The target was a DUF1659 domain-containing protein from Eubacteriales: MAVVKQPYSCSIKLRYQKGVNASGDPIFVNTTYSKAKVTATDQDLYDVATAINSLQNSALLGVYRADDSELINQ

The starting design was a 77-residue minibinder: MSEEELRRRLREAMRLVFPLFFNSSSADLASLSPRVRRRYEELFEEIVEKALRNPGLSPPEYGRMLFDAAERLSEMQ

Co-folded model of the target and the binder:
């Protein structure tokens, strides 16, 4: 009998700098895309971020992955 | 960005996004059934049309459209 991890959700977050405000402070935008397959590779997700960024002409600052898992005692 | 360039970039984005919700080996449109492939092309044209009508679409809106389209297509299985 062992506790196993069962992944059940995967999402990515993209962080962009959209510009600066009148005071010179950066304006950041965070965008989350949920319901990716838990089996997606990190490279797959980074390539998605790059492709989406190409449609927006924004300065991509970071790509982040979040996974949620259930712990199950079998 | 021209319509031609938009279509080119959108096709690449869809090719990369759709395996996340579809069989990862099915990035090749030729392997899809005719019904699924027809729906894929319909979803592509819907996104193009929305983008052409709204040239100032925000970053969240492009990603949302792509991921929602992938989810809708995956539900046809």
């Amino acid at each position: 009998m062992a506790v196993v991890k069962q992944p059940y959700s995967c999402s990515i977050k993209l962080r962009y700098q959209k510009g600066v405000n009148a005071s010179g402070d950066p304006i950041f935008v965070n965008t989350t895309y949920s319901k990716a397959k838990v089996t997606a590779t990190d490279q797959d997700l980074y390539d998605v971020a790059t492709a989406i960024n190409s449609l927006q002409n924004s300065a991509l600052l970071g790509v982040y992955r979040a996974d949620d898992s259930e712990l199950i005692n079998q | 960005m021209s319509e031609e360039e938009l279509r080119r970039r959108l096709r690449e984005a869809m090719r990369l996004v759709f395996p996340l919700f579809f069989n990862s080996s099915s990035a090749d449109l030729a392997s899809l059934s005719p019904r699924v492939r027809r729906r894929y092309e319909e979803l592509f044209e819907e996104i193009v049309e929305k983008a052409l009508r709204n040239p100032g679409l925000s970053p969240p809106e492009y990603g949302r459209m792509l991921f929602d389209a992938a989810e809708r297509l995956s539900e046809m299985q």

The site centred on a target helix presenting Val48, Ala51, Ile52 and Leu55, flanked by strand residues including Tyr16 and Tyr33 and by a loop carrying Lys35, Ala36 and Lys37. The binder laid its first and third helices across this surface. The structures were computed, so every effect on binding described here is a prediction rather than a measurement. Each candidate was built on the best design so far, the baseline, and judged against it.

The first candidate carried p.Pro59His in the binder's third helix, where proline rested against target Tyr16 and Gln56 and made a backbone hydrogen bond to Tyr33. Predicted affinity was essentially unchanged, and proline stayed. Histidine reached target Leu14 and Ile52 and added hydrogen bonds to Tyr33 and Gln56, but the cost of burying a polar ring may have cancelled those gains.

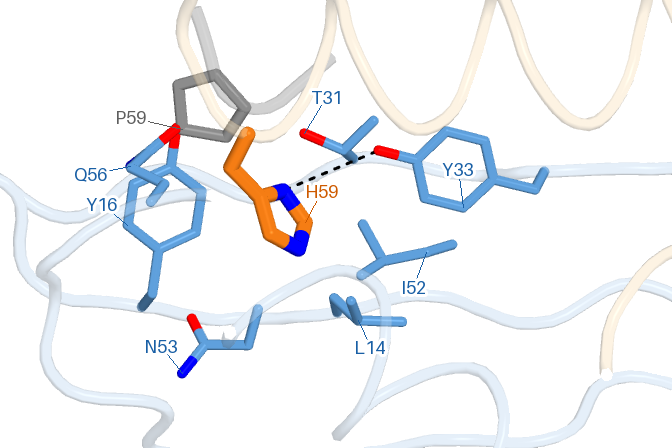
The p.Pro59His site, with the old side chain gray, the new one orange, and target residues including Tyr16, Tyr33 and Gln56 blue. In every panel, a dashed line is a polar contact in that particular model; the text counts only contacts that most of the models share.

Further along that helix, p.Phe67Leu replaced a ring lying against target Tyr33 and Val48. This candidate was predicted to bind about as well as the baseline and was not kept. Leucine held on to Tyr33 but lost Val48, suggesting that a smaller hydrophobic residue could do most of the job.

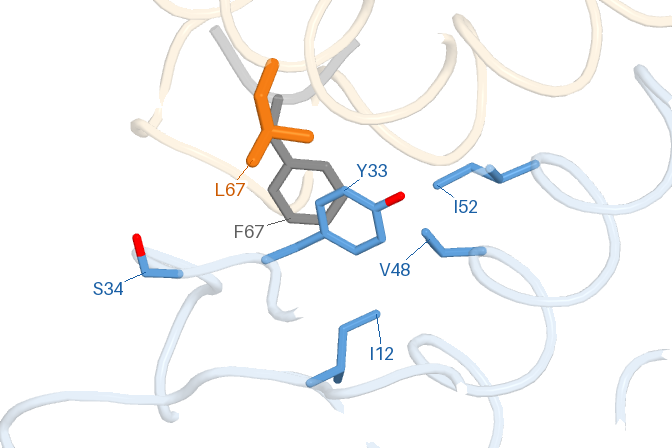
The p.Phe67Leu mutation beside target Tyr33, Val48 and Ile52.

In the first helix, p.Leu20Phe and p.Phe21Ile came together. Leu20 touched target Leu45 and shared a main-chain hydrogen bond with Lys37, while Phe21 leaned on target Lys35. Predicted affinity was lower, and the pair was dropped. Phe20 kept the hydrogen bond and reached target Ala36 and Ala40, but Ile21 only grazed Lys35, and binder Val17 lost target Val48. The larger residue at 20 may have nudged the helix outward, although either mutation could have been responsible.

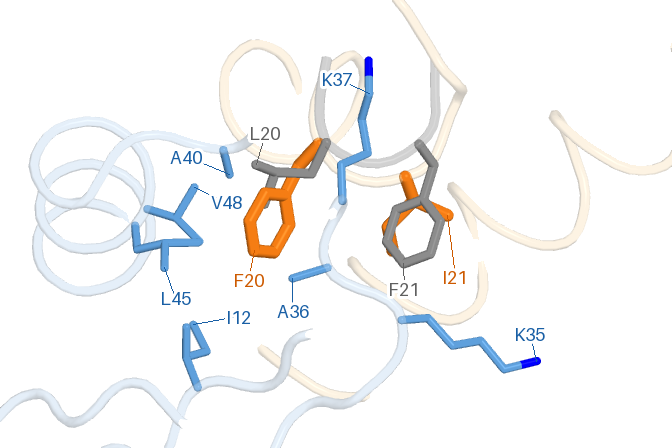
Mutations p.Leu20Phe and p.Phe21Ile near target Lys35, Lys37 and Leu45.

Another pairing combined p.Leu20Tyr, at the leucine beside target Leu45, with p.Leu66Met, at a third-helix residue that only brushed target Ile52 and Leu55. It was predicted to bind far worse and was discarded. Met66 settled against both of those residues, but Tyr20 lay against target Asp44 instead of Leu45, and binder Val17 and Phe67 both lost target Val48. Disturbed hydrophobic packing was a plausible cause, though this candidate could not separate the mutations.

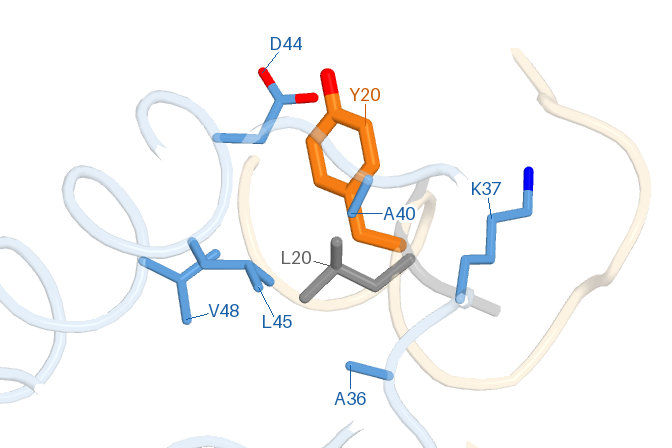
The p.Leu20Tyr mutation among target Lys37, Asp44, Leu45 and Val48.

With p.Gly63Phe, a ring went into the third helix where glycine had scarcely met target Tyr33 and Ile52. Predicted affinity stayed level, so the baseline stood. The ring contacted target Tyr33, Val48 and Ile52, but binder Arg9 let go of target Ser54, and binder Leu16 of target Asp47. Gains on one helix seemed to be paid for on the other.

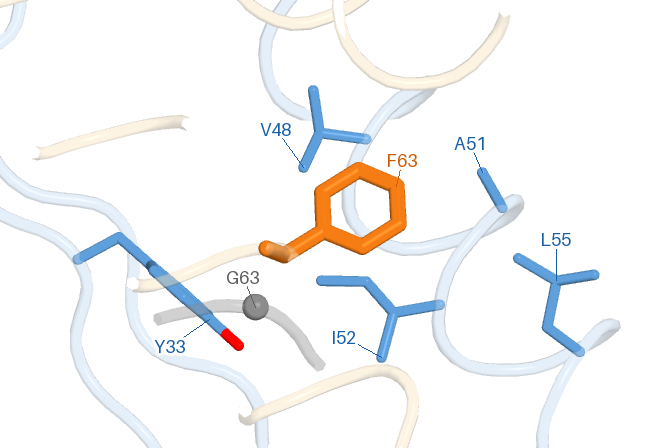
The p.Gly63Phe mutation facing target Tyr33, Val48 and Ile52.

Next, p.Phe21Met exchanged the ring resting on target Lys35 for a flexible chain. It made no appreciable difference to predicted affinity and was left behind. Methionine lay against the same lysine, so that contact apparently did not require an aromatic residue.

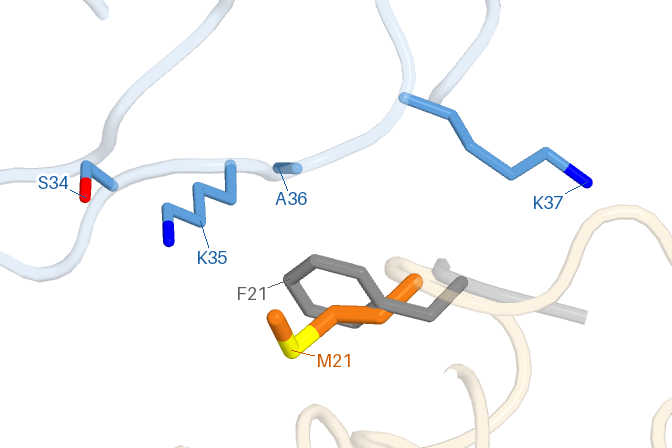
The p.Phe21Met mutation alongside target Ser34 through Lys37.

The proline against target Tyr16 and Gln56 changed again in p.Pro59Leu. Predicted affinity was higher, and this became the baseline. Leucine preserved those contacts, extended to target Ile52 and Asn53, and added a backbone hydrogen bond to Gln56, although binder Pro19 and Phe22 lost their bonds to target Lys37. Histidine had also made extra contacts here without benefit, so the advantage probably came from filling a largely hydrophobic recess without burying polar side-chain atoms.

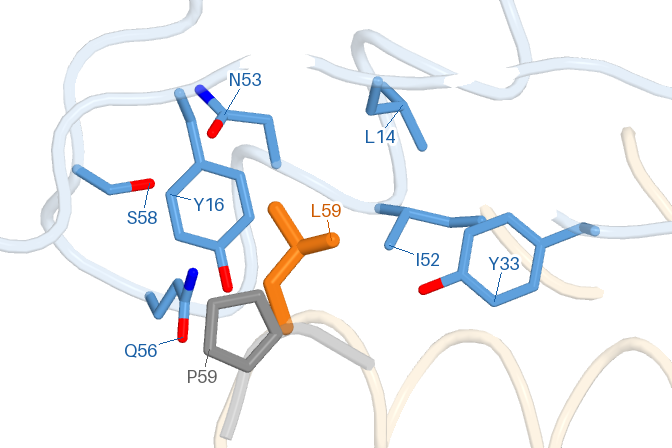
The p.Pro59Leu mutation amid target Tyr16, Ile52, Asn53 and Gln56.

On that background, p.Phe21Tyr added a hydroxyl to the ring beside target Lys35, and p.Leu59Thr shortened the side chain touching target Tyr16, Ile52, Asn53 and Gln56. The candidate was predicted to bind worse and was set aside. Tyr21 hydrogen-bonded to the backbone of target Ser34 and Thr59 to target Ser58, but the leucine's packing and backbone bonds were gone. That loss was the likelier cause, though neither mutation was tested alone.

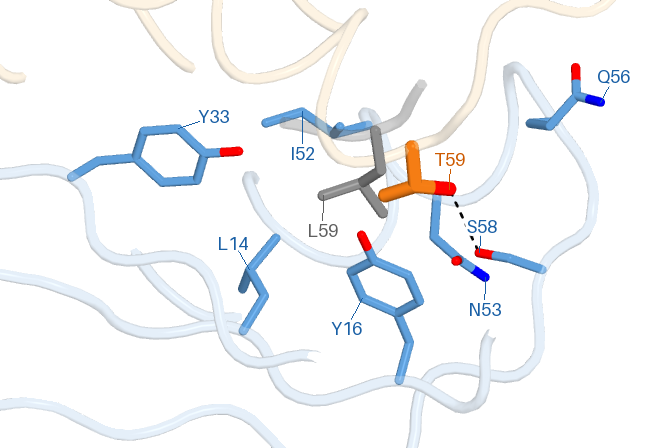
The p.Leu59Thr mutation with target Tyr16, Ile52, Gln56 and Ser58.

In the third helix, p.Glu71Ile replaced a glutamate that formed a salt bridge with target Lys35. Predicted affinity was much the same, and glutamate remained. Isoleucine rested against the lysine instead, and binder Phe21 picked up target Ala36, so nonpolar contact may have compensated for the missing charge pair.

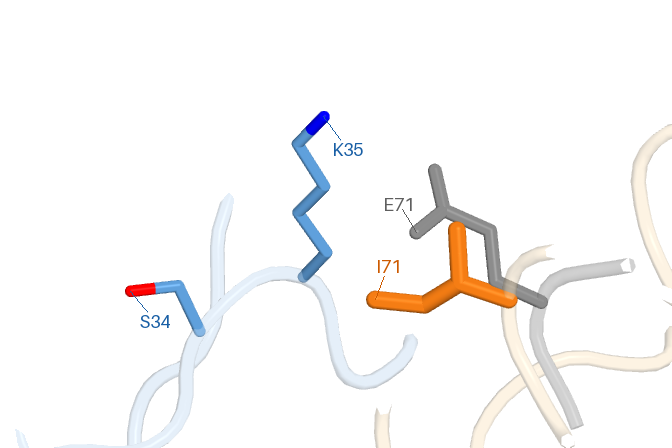
The p.Glu71Ile mutation next to target Ser34 and Lys35.

Then p.Leu20Tyr was tried alone, replacing a leucine now nestled among target Ala36, Leu45 and Val48. Predicted affinity was far lower, and leucine stayed. Tyrosine kept target Val48 and the main-chain bond to Lys37, but traded Ala36 and Leu45 for Ala40 and Asp44, even hydrogen-bonding to the aspartate. Binder Val17 lost target Val48, as it had whenever position 20 was aromatic. The pocket appeared to suit a compact aliphatic residue, with a ring prying the neighbouring packing apart.

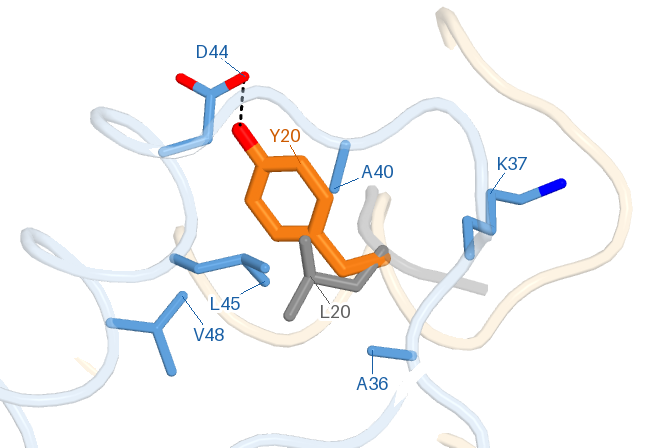
The p.Leu20Tyr mutation with target Ala36, Ala40, Asp44 and Leu45.

The mutations p.Leu6Phe and p.Tyr62Lys both bordered target Leu55, which Leu6 skimmed from the first helix and Tyr62 pressed against from the third. Together they were predicted to bind no better or worse than the baseline, and neither was retained. Both new side chains contacted Leu55 and nothing else shifted, suggesting an even exchange.

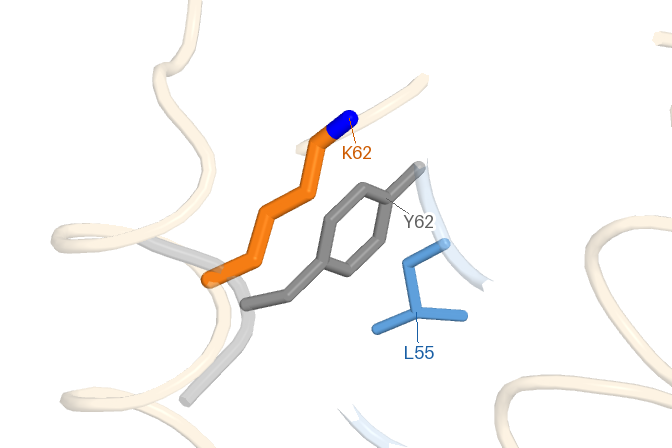
The p.Tyr62Lys mutation beside target Leu55.

Around the end of the first helix, p.Pro19Val altered a residue with no persistent target contact, and p.Phe22Ser a loop residue that just brushed target Lys37. This candidate was predicted to bind better, and both mutations entered the baseline. Val19 only grazed target Asp44 and Ser22 remained marginal to Lys37, while binder Leu20 gained contact with Asp44. These contacts did not really explain the result. Removing a helical proline or an exposed ring might have helped, but neither change was isolated.

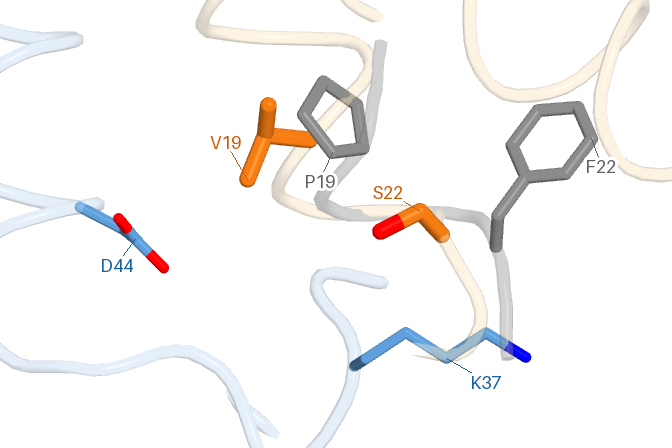
Mutations p.Pro19Val and p.Phe22Ser near target Lys37 and Asp44.

The following candidate carried p.Tyr62Lys by itself, again replacing the ring against target Leu55. Predicted affinity was higher, and the lysine was carried forward. It maintained the packing and hydrogen-bonded to the backbone of Leu55, plausibly because its long chain could cover the leucine while its amino group reached a carbonyl near the helix end. Binder Leu59 gained target Leu55 and binder Phe67 gained target Ile52, at the expense of some strand contacts. The earlier pairing had lacked this hydrogen bond, but either Phe6 or the different baseline could have accounted for its neutral result.

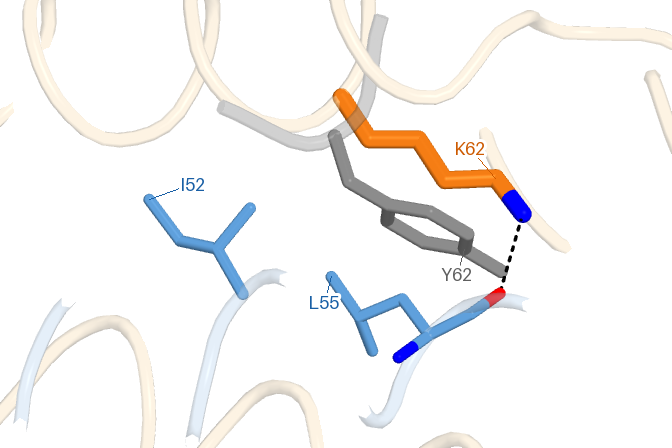
The p.Tyr62Lys mutation with target Ile52 and Leu55.

In the first helix, p.Leu10Lys replaced another side chain lying against target Leu55. The candidate was predicted to bind far worse and was rejected. It could not be placed reliably on the target, so there were no new contacts to interpret. Putting a charge into a leucine-to-leucine contact may have disrupted the interface or the binder's own fold.

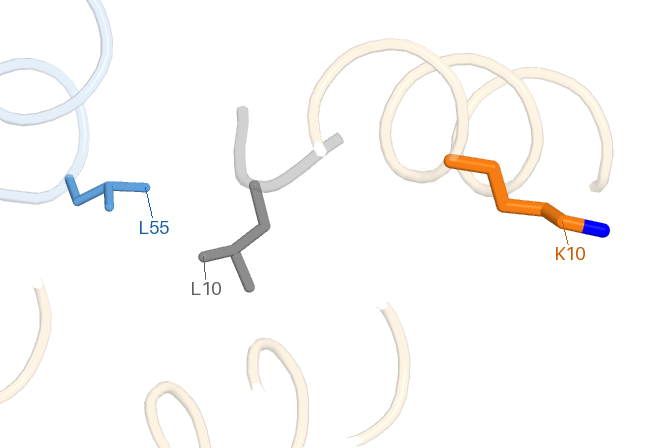
The p.Leu10Lys variant laid onto the earlier design's pose, beside target Leu55.

The pair p.Arg9Gln and p.Pro60Ile involved both contact helices. Arg9 lay against target Ser54 and hydrogen-bonded to its backbone, while Pro60 touched target Thr31. Predicted affinity was much lower, leaving the baseline in place. Ile60 still met Thr31, but Gln9 hardly reached Ser54, and binder Leu59 lost target Leu55. Losing the arginine's bond may have contributed, although p.Gly63Phe had lost it without a net penalty, and an effect of replacing Pro60 could not be excluded.

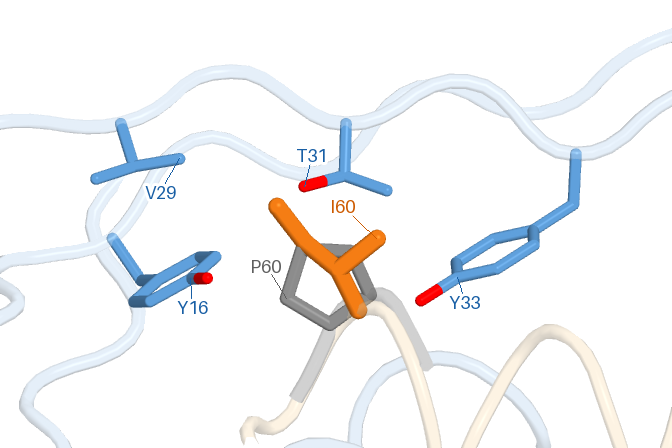
The p.Pro60Ile mutation near target Tyr16, Val29, Thr31 and Tyr33.

Within the first helix, p.Arg9Asp reversed the charge beside target Ser54, while p.Ala13Leu enlarged a residue sitting against target Ala51. This combination was predicted to bind far worse and was not adopted. Asp9 lost the hydrogen bond, and although Leu13 spread onto target Ile52 and Leu55, binder Val17 lost target Val48 and binder Leu20 lost target Ala36 and Leu45. The leucine may have wedged the helices apart, but its effect could not be separated from that of losing arginine.

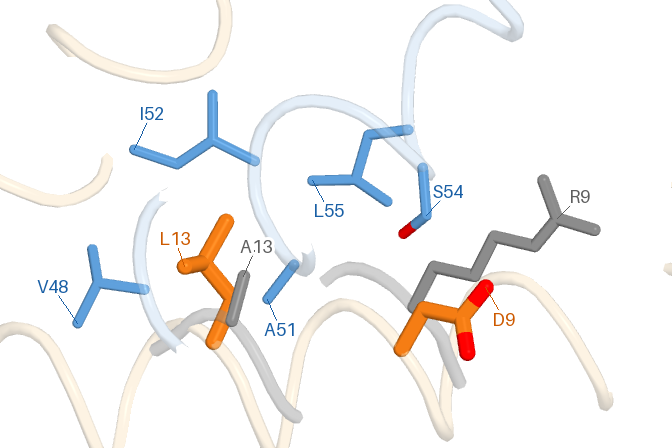
Mutations p.Arg9Asp and p.Ala13Leu opposite target Ala51, Ser54 and Leu55.

The best design overall combined p.Pro19Val, p.Phe22Ser, p.Pro59Leu and p.Tyr62Lys, had a confidently modelled interface, and was predicted to bind far better than the start: MSEEELRRRLREAMRLVFVLFSNSSSADLASLSPRVRRRYEELFEEIVEKALRNPGLSLPEKGRMLFDAAERLSEMQ

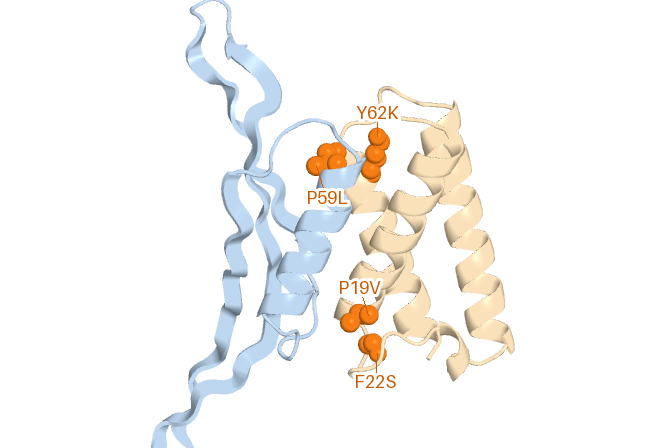
The whole final complex, with the target pale blue, the binder pale orange and the side chains that differ from the start as orange spheres.

The predictions favored a binder that covered the hydrophobic face of the target helix closely. On the first helix, that meant Leu10 against target Leu55, a small Ala13 opposite target Ala51, Leu16 and Val17 on target Val48, and Leu20 beside target Leu45 with its backbone bonded to Lys37. Arg9, long enough to reach the backbone of target Ser54, seemed worth keeping, though the evidence at positions 9 and 13 came only from paired mutations. Valine at 19 and serine at 22 were favored together.

On the third helix, the predictions preferred an aliphatic Leu59 between target Tyr16 and Ile52, and Lys62 reaching the backbone of target Leu55. Binder positions 21, 63, 67 and 71 each accepted a different, nonpolar side chain without gain. The clearest things to avoid were tyrosine at 20 and lysine at 10, and probably also other rings at 20, bulk at 13 and short polar residues at 9 or 59. Extra contacts alone did not reliably raise predicted affinity, particularly when they came at the cost of the packing around target Val48.